Antibody variants against a BrnT family toxin

Target, a BrnT family toxin from unclassified Candidatus Omnitrophota: MNIHAFDWDEKNENHIAEHGVAIFEVEEAILFSRPFYERSREGRYVAYCVTEEGRYLFIVFVIKGSGRIRVISARDMTEKEKHYYKKRKGMK

Starting antibody Fv, numbered sequentially along each chain: VH: EVQLVQSGAEVKKPGESLKISCKGSGRTSTVIYIGWVRQMPGKGLEWMGYILLDYSSTRYSEKFKVQVTISADKSISTAYLQWSSLKASDTAMYYCARHSKVDDDPNVPNVWGQGTLVTVSS VL: DIVMTQTPLSLSVTPGQPASISCRSSQSVVNSGGDTVLHWYLQKPGQSPQLLIYEVSNRFSGVPDRFSGSGSGTDFTLKISRVEAEDVGVYYCMQRLRLSYTFGQGTKVEIK

Co-folded model of the target and the binder:
Amino acid sequence: MNIHAFDWDEKNENHIAEHGVAIFEVEEAILFSRPFYERSREGRYVAYCVTEEGRYLFIVFVIKGSGRIRVISARDMTEKEKHYYKKRKGMK
Amino acid sequence: EVQLVQSGAEVKKPGESLKISCKGSGRTSTVIYIGWVRQMPGKGLEWMGYILLDYSSTRYSEKFKVQVTISADKSISTAYLQWSSLKASDTAMYYCARHSKVDDDPNVPNVWGQGTLVTVSS
Amino acid sequence: DIVMTQTPLSLSVTPGQPASISCRSSQSVVNSGGDTVLHWYLQKPGQSPQLLIYEVSNRFSGVPDRFSGSGSGTDFTLKISRVEAEDVGVYYCMQRLRLSYTFGQGTKVEIK
């Protein structure tokens, strides 16, 4: 998956802000970490990724084409999700 | 192929202002991050900071954050490096560099501009 | 800031012979995602820097296999198995932890 552009508007920015997540955190995590992606229902995708400051994010998005996505939601990973992420990365 | 094209060499006097540019060109659809790197004559590379073109968000190294301004015009895929008052010690080669996509390319600068030589002398 | 220390600062090599460059970081360069963000660049005379090796040991596209990287913790090495004339230039290690880039001082490689 080759993501290099994001569709942001007031609606999705405000939605991620409900979880205390800023736009730059989502962009850093997707662009500069090595995310794990999984297909979800209704044409959505999930990214498991980490910000440069070490915040573990669970991001739901849709593909808009040509490496562009629209973020639907972003929040901190649960403890179970962190365990899954670390196992897939081969971490202890 | 993605390229970064920088503005031409500059010869300036101490106290003058300057703004140099770095424009993304070629077949790129989006340039998300542009970083700036200084190389003083005969010296190594120093990272100065970067800008996220879409939101004009900047991050500076501590050394440079009060010495320069990094800005952008996303409508023309261009980043800028600006001094309000040049010093002789600002004489250097200045490179811009782009971060590539994480999934298919390394997450480090792998596309570099040709450099802009800035000479500041009395 | 994380300090990157290269040794040697200058290296004169007979063509066809190996070369080895050491890079030491002042602290760990492993990010929260478990990646070691240690990279190698070459700046040939009169040119912009070019990426050689990323994340310790991965050769960038188009880089000859005579270049290899290794290391862990705070100690890293770039090796050139058989130095060629086109390999002349200054080699830099670089770390990118928390998007706070630091280059080593550089190692100038010349042909004897």
């Amino acid at each position: 998956m080759n993501i290099h552009a994001f569709d942001w508007d007031e609606k999705n920015e405000n939605h991620i802000a409900e979880h205390g997540v800023a736009i730059f955190e989502v962009e850093e995590a997707i662009l500069f970490s090595r995310p794990f992606y999984e297909r979800s229902r209704e044409g959505r995708y999930v990214a498991y990724c980490v910000t440069e400051e070490g915040r573990y994010l669970f991001i739901v998005f849709v593909i808009k084409g040509s490496g562009r996505i629209r973020v639907i939601s972003a929040r901190d990973m649960t403890e179970k999700e962190k365990h899954y992420y670390k196992k897939r990365k081969g971490m202890k | 192929e993605v390229q970064l094209v920088q503005s031409g060499a500059e010869v300036k006097k101490p106290g003058e202002s300057l703004k140099i540019s770095c424009k993304g060109s070629g077949r790129t659809s989006t340039v998300i991050y542009i970083g700036w790197v200084r190389q003083m004559p005969g010296k190594g590379l120093e990272w100065m900071g970067y800008i996220l073109l879409d939101y004009s968000s900047t991050r500076y190294s501590e050394k440079f954050k009060v010495q320069v301004t990094i800005s952008a015009d996303k409508s023309i895929s261009t980043a800028y490096l600006q001094w309000s008052s040049l010093k002789a010690s600002d004489t250097a080669m200045y490179y811009c560099a782009r971060h590539s996509k994480v999934d298919d390319d390394p997450n480090v600068p792998n596309v570099w501009g040709q450099g802009t030589l800035v000479t500041v002398s009395s | 800031d994380i300090v990157m220390t290269q040794t040697p600062l200058s290296l004169s090599v007979t063509p066809g012979q190996p070369a080895s460059i050491s890079c030491r970081s002042s602290q760990s360069v492993v990010n929260s995602g478990g990646d070691t963000v240690l990279h190698w660049y070459l700046q040939k005379p009169g040119q912009s820097p070019q990426l050689l090796i990323y994340e310790v040991s991965n050769r960038f596209s188009g880089v000859p296999d005579r270049f290899s990287g290794s290391g862990s913790g705070t100690d890293f090495t770039l090796k050139i198995s058989r130095v060629e004339a086109e390999d002349v230039g200054v080699y830099y290690c670089m770390q990118r932890l928390r998007l706070s880039y630091t280059f080593g001082q550089g190692t100038k490689v010349e042909i004897k």

All structures and outcomes here are computed predictions, and none has been confirmed by experiment.

What does heavy L52N/K101L/V102L do to the starting sequence?

Result: Predicted affinity is about the same, so the start remains the parent sequence. Heavy N52 gains a hydrogen bond to target E27, heavy 101 moves from target H4 to L31, and heavy L102 grazes target N2. Heavy I32 loses its packing on target L31, so gains and losses may cancel.

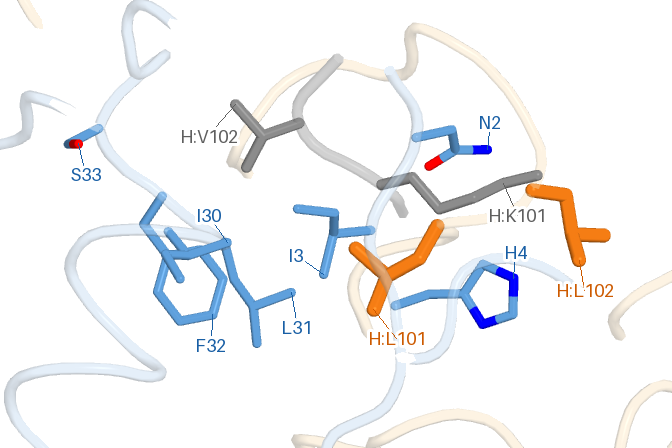
Heavy K101L/V102L near target N2, H4 and L31, with old side chains gray, new ones orange and target residues blue. Each close-up shows one of several predicted models, with close polar atoms joined by dashes; only those that persist from model to model count as bonds in the text.

How does heavy L52F fare with light R96I?

Result: The mutant underperforms in silico and cannot be placed reliably on the target. In the parent sequence, light R96 forms a salt bridge with target E52 and a hydrogen bond to the target F32 backbone. Isoleucine's side chain can do neither, though extra bulk at heavy 52, beside target E27, may also matter.

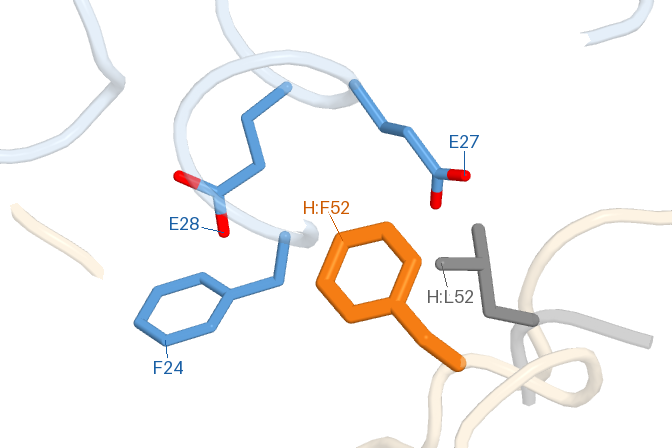
Heavy L52F with target F24, E27 and E28.

What about heavy V102D with light L99K?

Result: Predicted affinity is lower. Light L99 lies against target E28, F32 and E52, whereas heavy V102 has no consistent partner. The mutant has no dependable pose, so contacts cannot show what either new charge does.

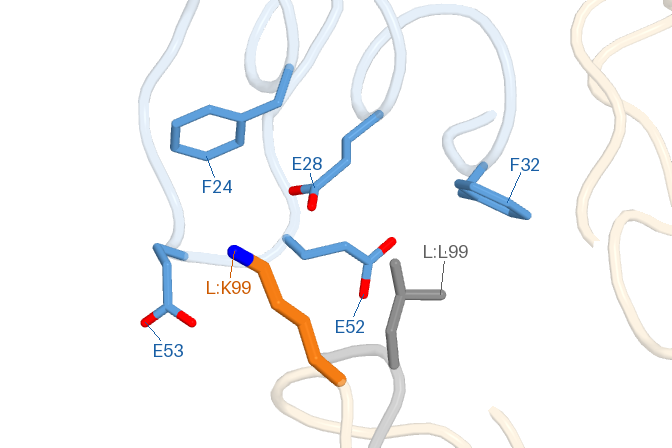
Light L99K, overlaid on the parent pose, near target E28, F32 and E52.

What follows from heavy Y55W/H99I?

Result: The pair is predicted to be harmless, and the parent sequence stays. Heavy W55 covers target W8 and I23 as tyrosine does and hydrogen-bonds to target E27, while heavy 99 still rests on target F32. Both replacements appear to do much the same job as the originals.

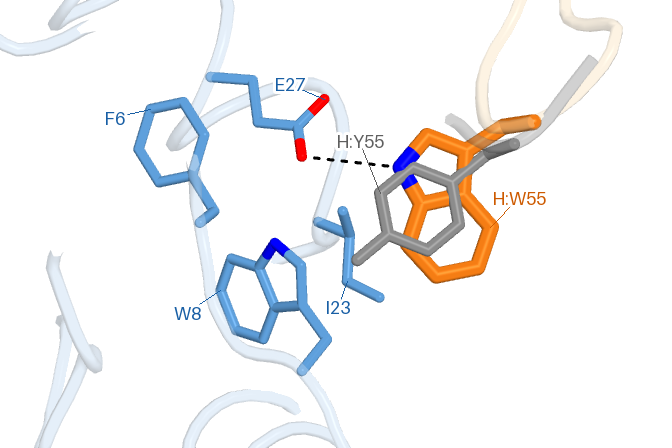
Heavy Y55W beside target W8, I23 and E27.

And heavy Y55S/V102T?

Result: Predicted affinity is much higher, and this mutant becomes the parent sequence. Heavy S55 gives up the ring's packing on target W8, I23 and E27 for a hydrogen bond to E27, while heavy T102 only brushes target N2. Heavy L52 now packs against target E27, and heavy D54 bonds to the target F6 backbone. A smaller residue may let the loop settle closer, although neither change is tested alone.

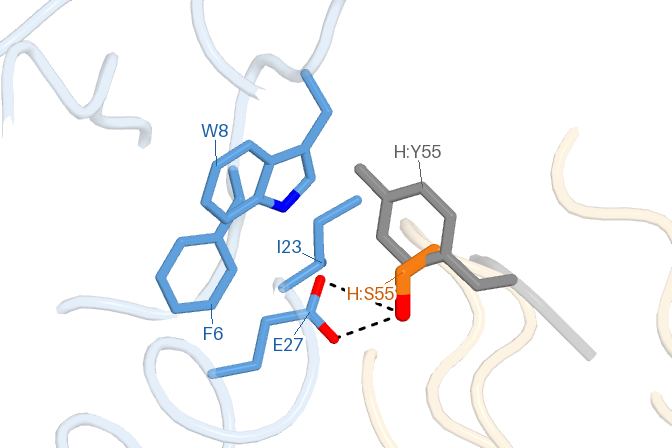
Heavy Y55S with target F6, W8, I23 and E27.

What happens with heavy Y33F/D105G plus light L99S?

Result: The mutant outperforms the parent sequence in silico and replaces it. Heavy 33 still packs on target F32, and heavy 105 keeps its backbone bond to target R34. Light S99 trades leucine's contact with target E28 and F32 for hydrogen bonds to target E52. A hydroxyl plausibly suits that acid, but the gain belongs to the changes jointly.

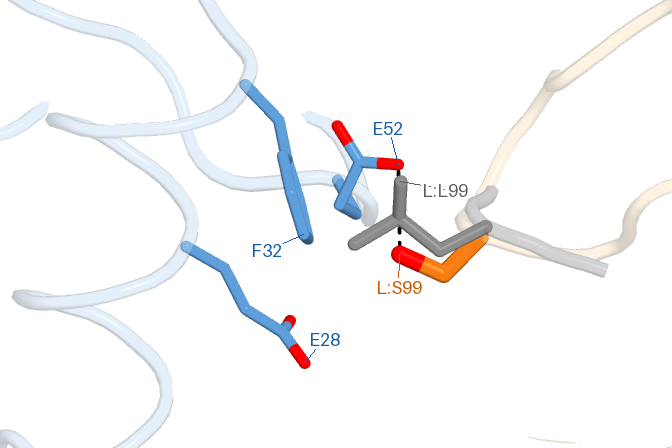
Light L99S near target E28, F32 and E52.

How does heavy D54H/N107F compare?

Result: It is predicted to be harmful. Heavy H54 retains the bond to the target F6 backbone. Heavy F107 lies against target L31 and F32 but loses asparagine's bond to the F32 backbone, and heavy H99 loses contact with that residue. The new ring may crowd this patch.

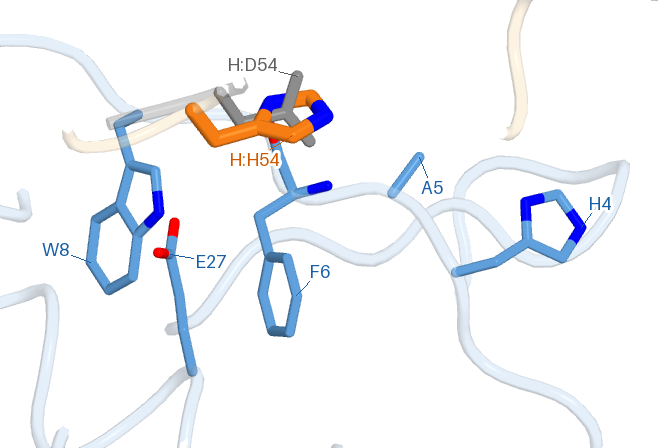
Heavy D54H beside target A5, F6 and E27.

What is the effect of heavy D104S with light R98Q?

Result: Predicted affinity is essentially unchanged, and neither change is kept. Before and after, heavy 104 only skims target R34 and light 98 only skims target E52. These charges seem to contribute little in this parent sequence.

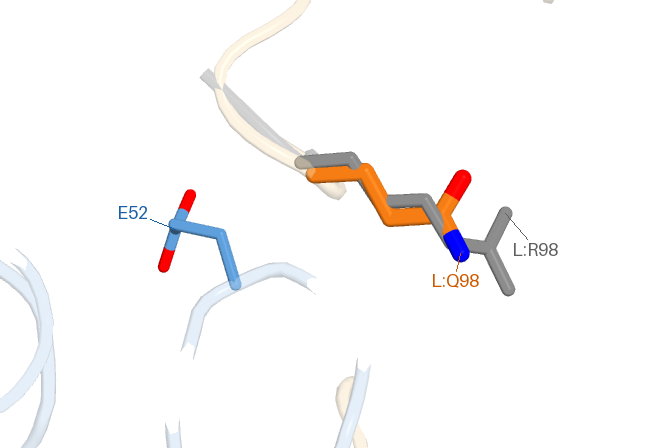
Light R98Q and target E52.

What comes of heavy N107A with light Y101F?

Result: The pair is predicted to be helpful and enters the parent sequence. Heavy 107 exchanges a side-chain bond to the target F32 backbone for a backbone-to-backbone bond with target L31. Light 101 loses its faint contact with target F32. Heavy P106 now packs on target F32, and heavy D54 forms a salt bridge with target R68. Alanine may allow a closer fit, though its effect is not isolated.

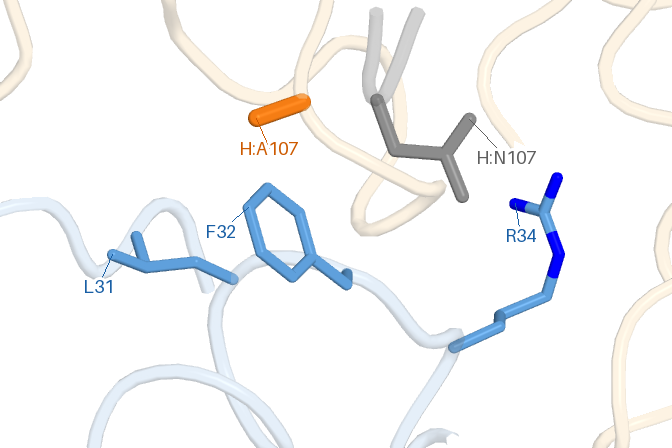
Heavy N107A with target L31, F32 and R34.

How does heavy T102S with light D35G perform?

Result: It underperforms by a wide margin in silico, and the pose shifts. Heavy 102, previously just grazing target R34, now bonds to the target L31 backbone and packs on target F32 and R34. However, light G35 loses the salt bridge to target R34, and heavy D54 loses its bond to target F6. The new contacts apparently fail to compensate.

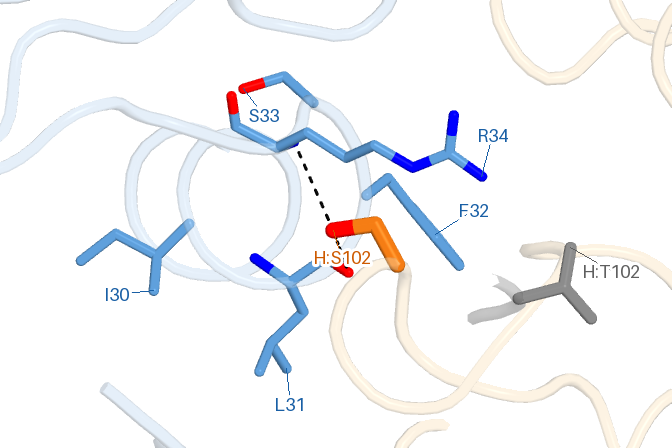
Heavy T102S near target L31, F32 and R34, with the parent overlaid on the mutant pose.

What does light G33D/G34Y/D35P do?

Result: Predicted affinity is far lower. Where the glycines make little contact, light D33 reaches target Y56, Y85 and K89, and light Y34 covers target S33 and V50 through E52. Light P35 rests on target S33 without the salt bridge to R34. Losing that charge pair, or stiffening a flexible loop, could outweigh the added packing.

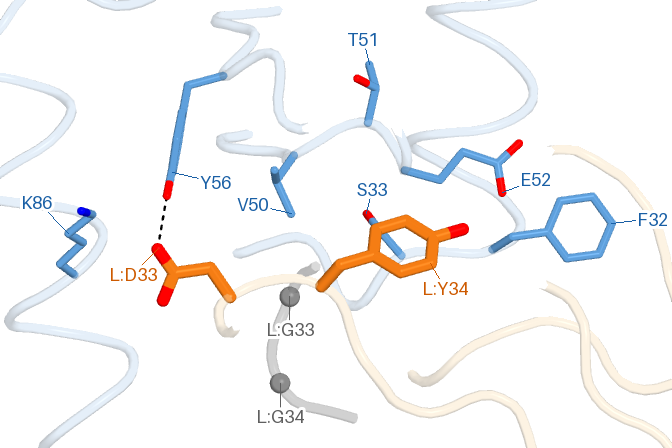
Light G33D/G34Y near target S33, V50, E52 and Y56.

What about heavy I32Q/F33E/S55N?

Result: These changes are predicted to be very harmful. Heavy Q32 stays on target H4 and A5, but heavy E33 loses target L31, and heavy N55 lacks serine's bond to target E27. Heavy E33 also sets a charge against the nonpolar ring of target F32, probably a poor substitute for aromatic packing.

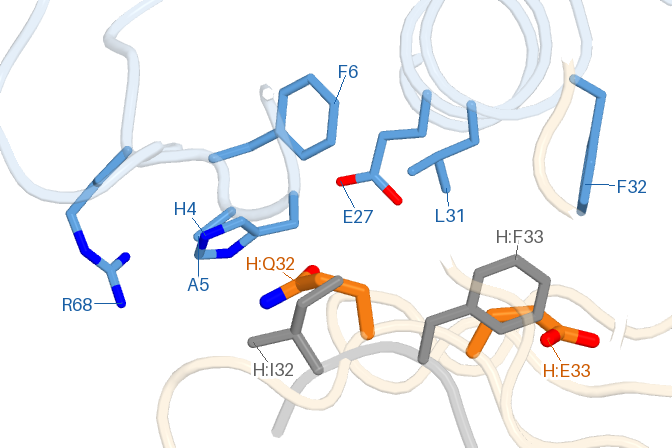
Heavy I32Q/F33E with target H4, A5, L31 and F32.

How does heavy T30D/D54R fare alongside light D35P?

Result: Predicted affinity is much lower, and the antibody shifts position. Heavy D30 leaves target H4 to pair with R68, while heavy R54 leaves target F6 and R68 for W8, I23 and a salt bridge with E13. Light P35 touches target R34 but cannot pair with its charge. The new salt bridges seem not to replace the displaced contacts.

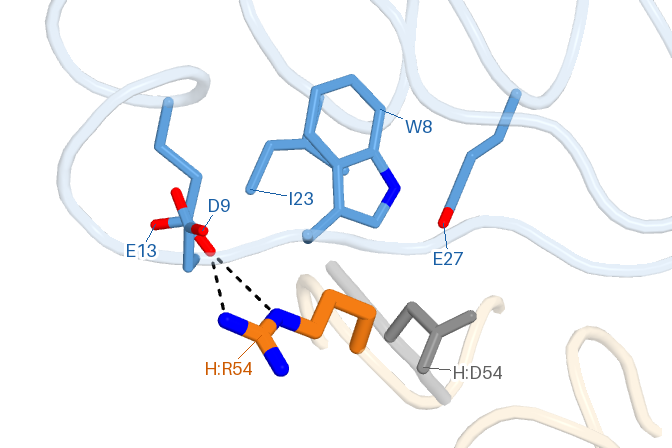
Heavy D54R near target W8, E13 and I23, with the parent overlaid on the mutant pose.

What happens with heavy L52R/D104I?

Result: The mutant strongly underperforms in silico. Heavy R52 gains a salt bridge to target E27 but loses leucine's packing on target L31, and heavy I104 loses the bond to the target M1 backbone. Heavy D54 also comes away from target F6, suggesting that the long arginine disturbs its loop despite the complementary charge.

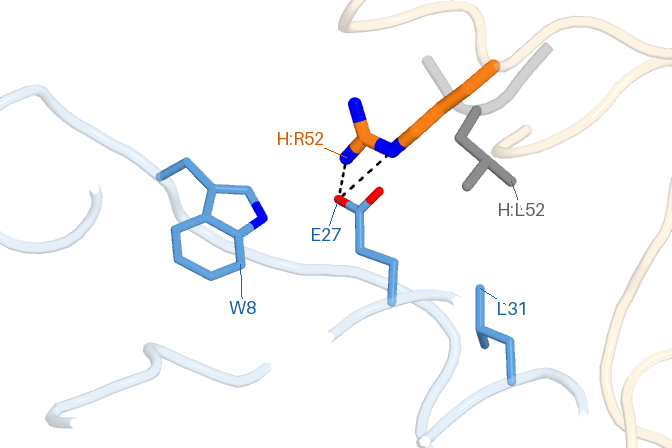
Heavy L52R beside target W8, E27 and L31.

And heavy S55R/D103Q/D104Q?

Result: Predicted affinity is far lower. The glutamines preserve the bonds from heavy 103 to target R34 and heavy 104 to target M1. Heavy R55 abandons the bond to target E27 and reaches target W8, I23 and E13. Renewed bulk at heavy 55 is a plausible cause, as is less negative charge near target R34.

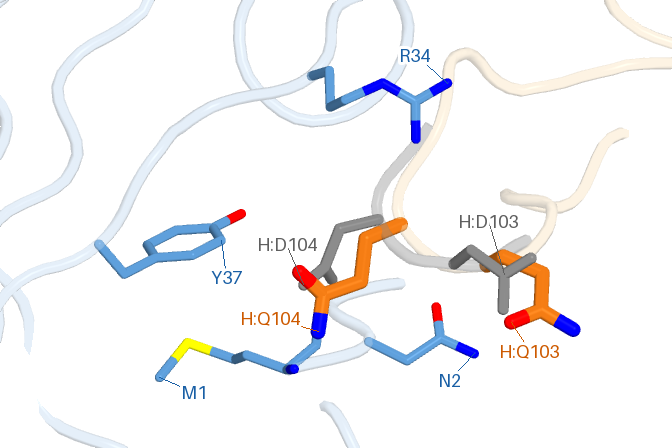
Heavy D103Q/D104Q with target M1, N2 and R34.

How does light G33A/D35S/S99Q compare?

Result: The combination is predicted to be harmful. Light 33 remains marginal, and light Q99 swaps a backbone bond to target E52 for a side-chain bond to target E28. Light S35 loses the salt bridge to target R34, a likely cost since every mutant replacing this aspartate underperforms, albeit always alongside other changes.

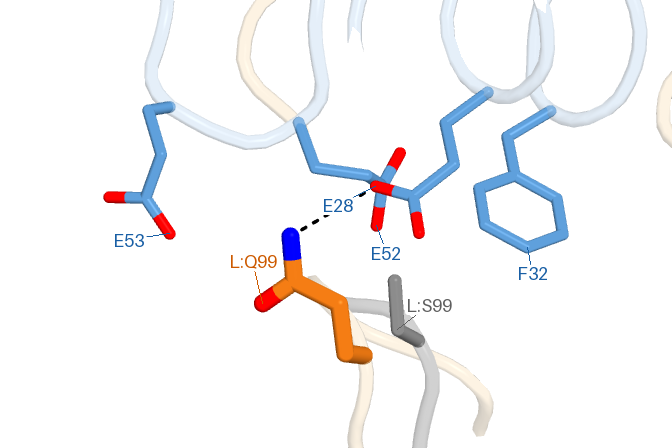
Light S99Q near target E28, F32 and E52.

What is the effect of light N31H/E55W?

Result: It underperforms in silico. Light H31 gives up a bond to the target F32 backbone, instead packing on target V50 and bonding to E52. Light W55 lies against target R34 where glutamate forms a salt bridge, suggesting that this arginine is better served by an acid than a ring.

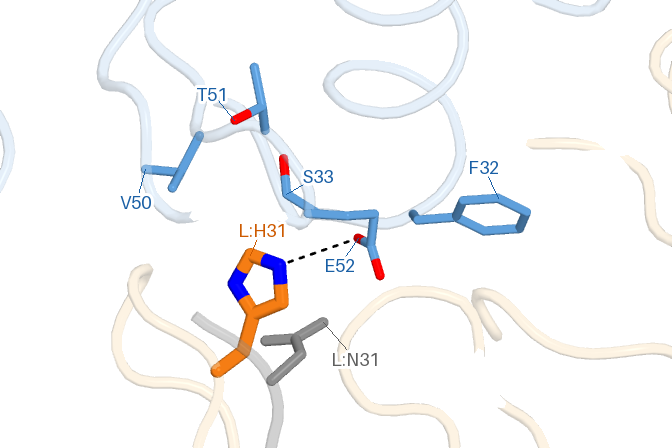
Light N31H with target F32, V50 and E52.

Which design ranks highest overall?

It carries heavy Y33F/Y55S/V102T/D105G/N107A and light L99S/Y101F. Its interface is confidently modelled, and its predicted affinity is much higher than that of the start.

Final sequence: VH: EVQLVQSGAEVKKPGESLKISCKGSGRTSTVIFIGWVRQMPGKGLEWMGYILLDSSSTRYSEKFKVQVTISADKSISTAYLQWSSLKASDTAMYYCARHSKTDDGPAVPNVWGQGTLVTVSS VL: DIVMTQTPLSLSVTPGQPASISCRSSQSVVNSGGDTVLHWYLQKPGQSPQLLIYEVSNRFSGVPDRFSGSGSGTDFTLKISRVEAEDVGVYYCMQRLRSSFTFGQGTKVEIK

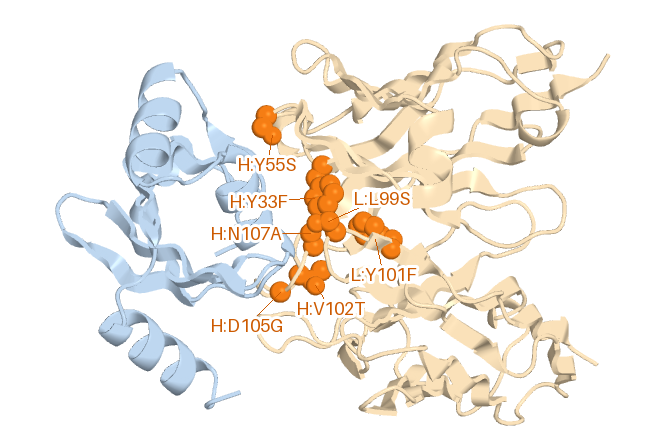
The final complex, with the target pale blue, the antibody pale orange and side chains that differ from the start as orange spheres.

What does this target want from a binder?

The predictions favor nonpolar cover for target L31 and F32, supplied by heavy F33, L52 and P106, with heavy T30 and I32 against target H4. Around this they favor complementary charges: light D35 and E55 for target R34, light R96 for target E52, heavy R59 for target E28, and heavy D54 for target R68 and the F6 backbone. They also favor small residues that make close hydrogen bonds: heavy S55 to target E27, light S99 to target E52, and the heavy A107 backbone to target L31.

Because the changes come in groups, preferences at single positions are inferred. The predictions argue against bulk at heavy 52, 55 and 107, charge at heavy 33, long side chains at light 99, and replacing the aspartates at heavy 54 or light 35. Extra contacts bring no predicted benefit in these mutants when they cost the bond to the target F6 backbone or a salt bridge to target R34.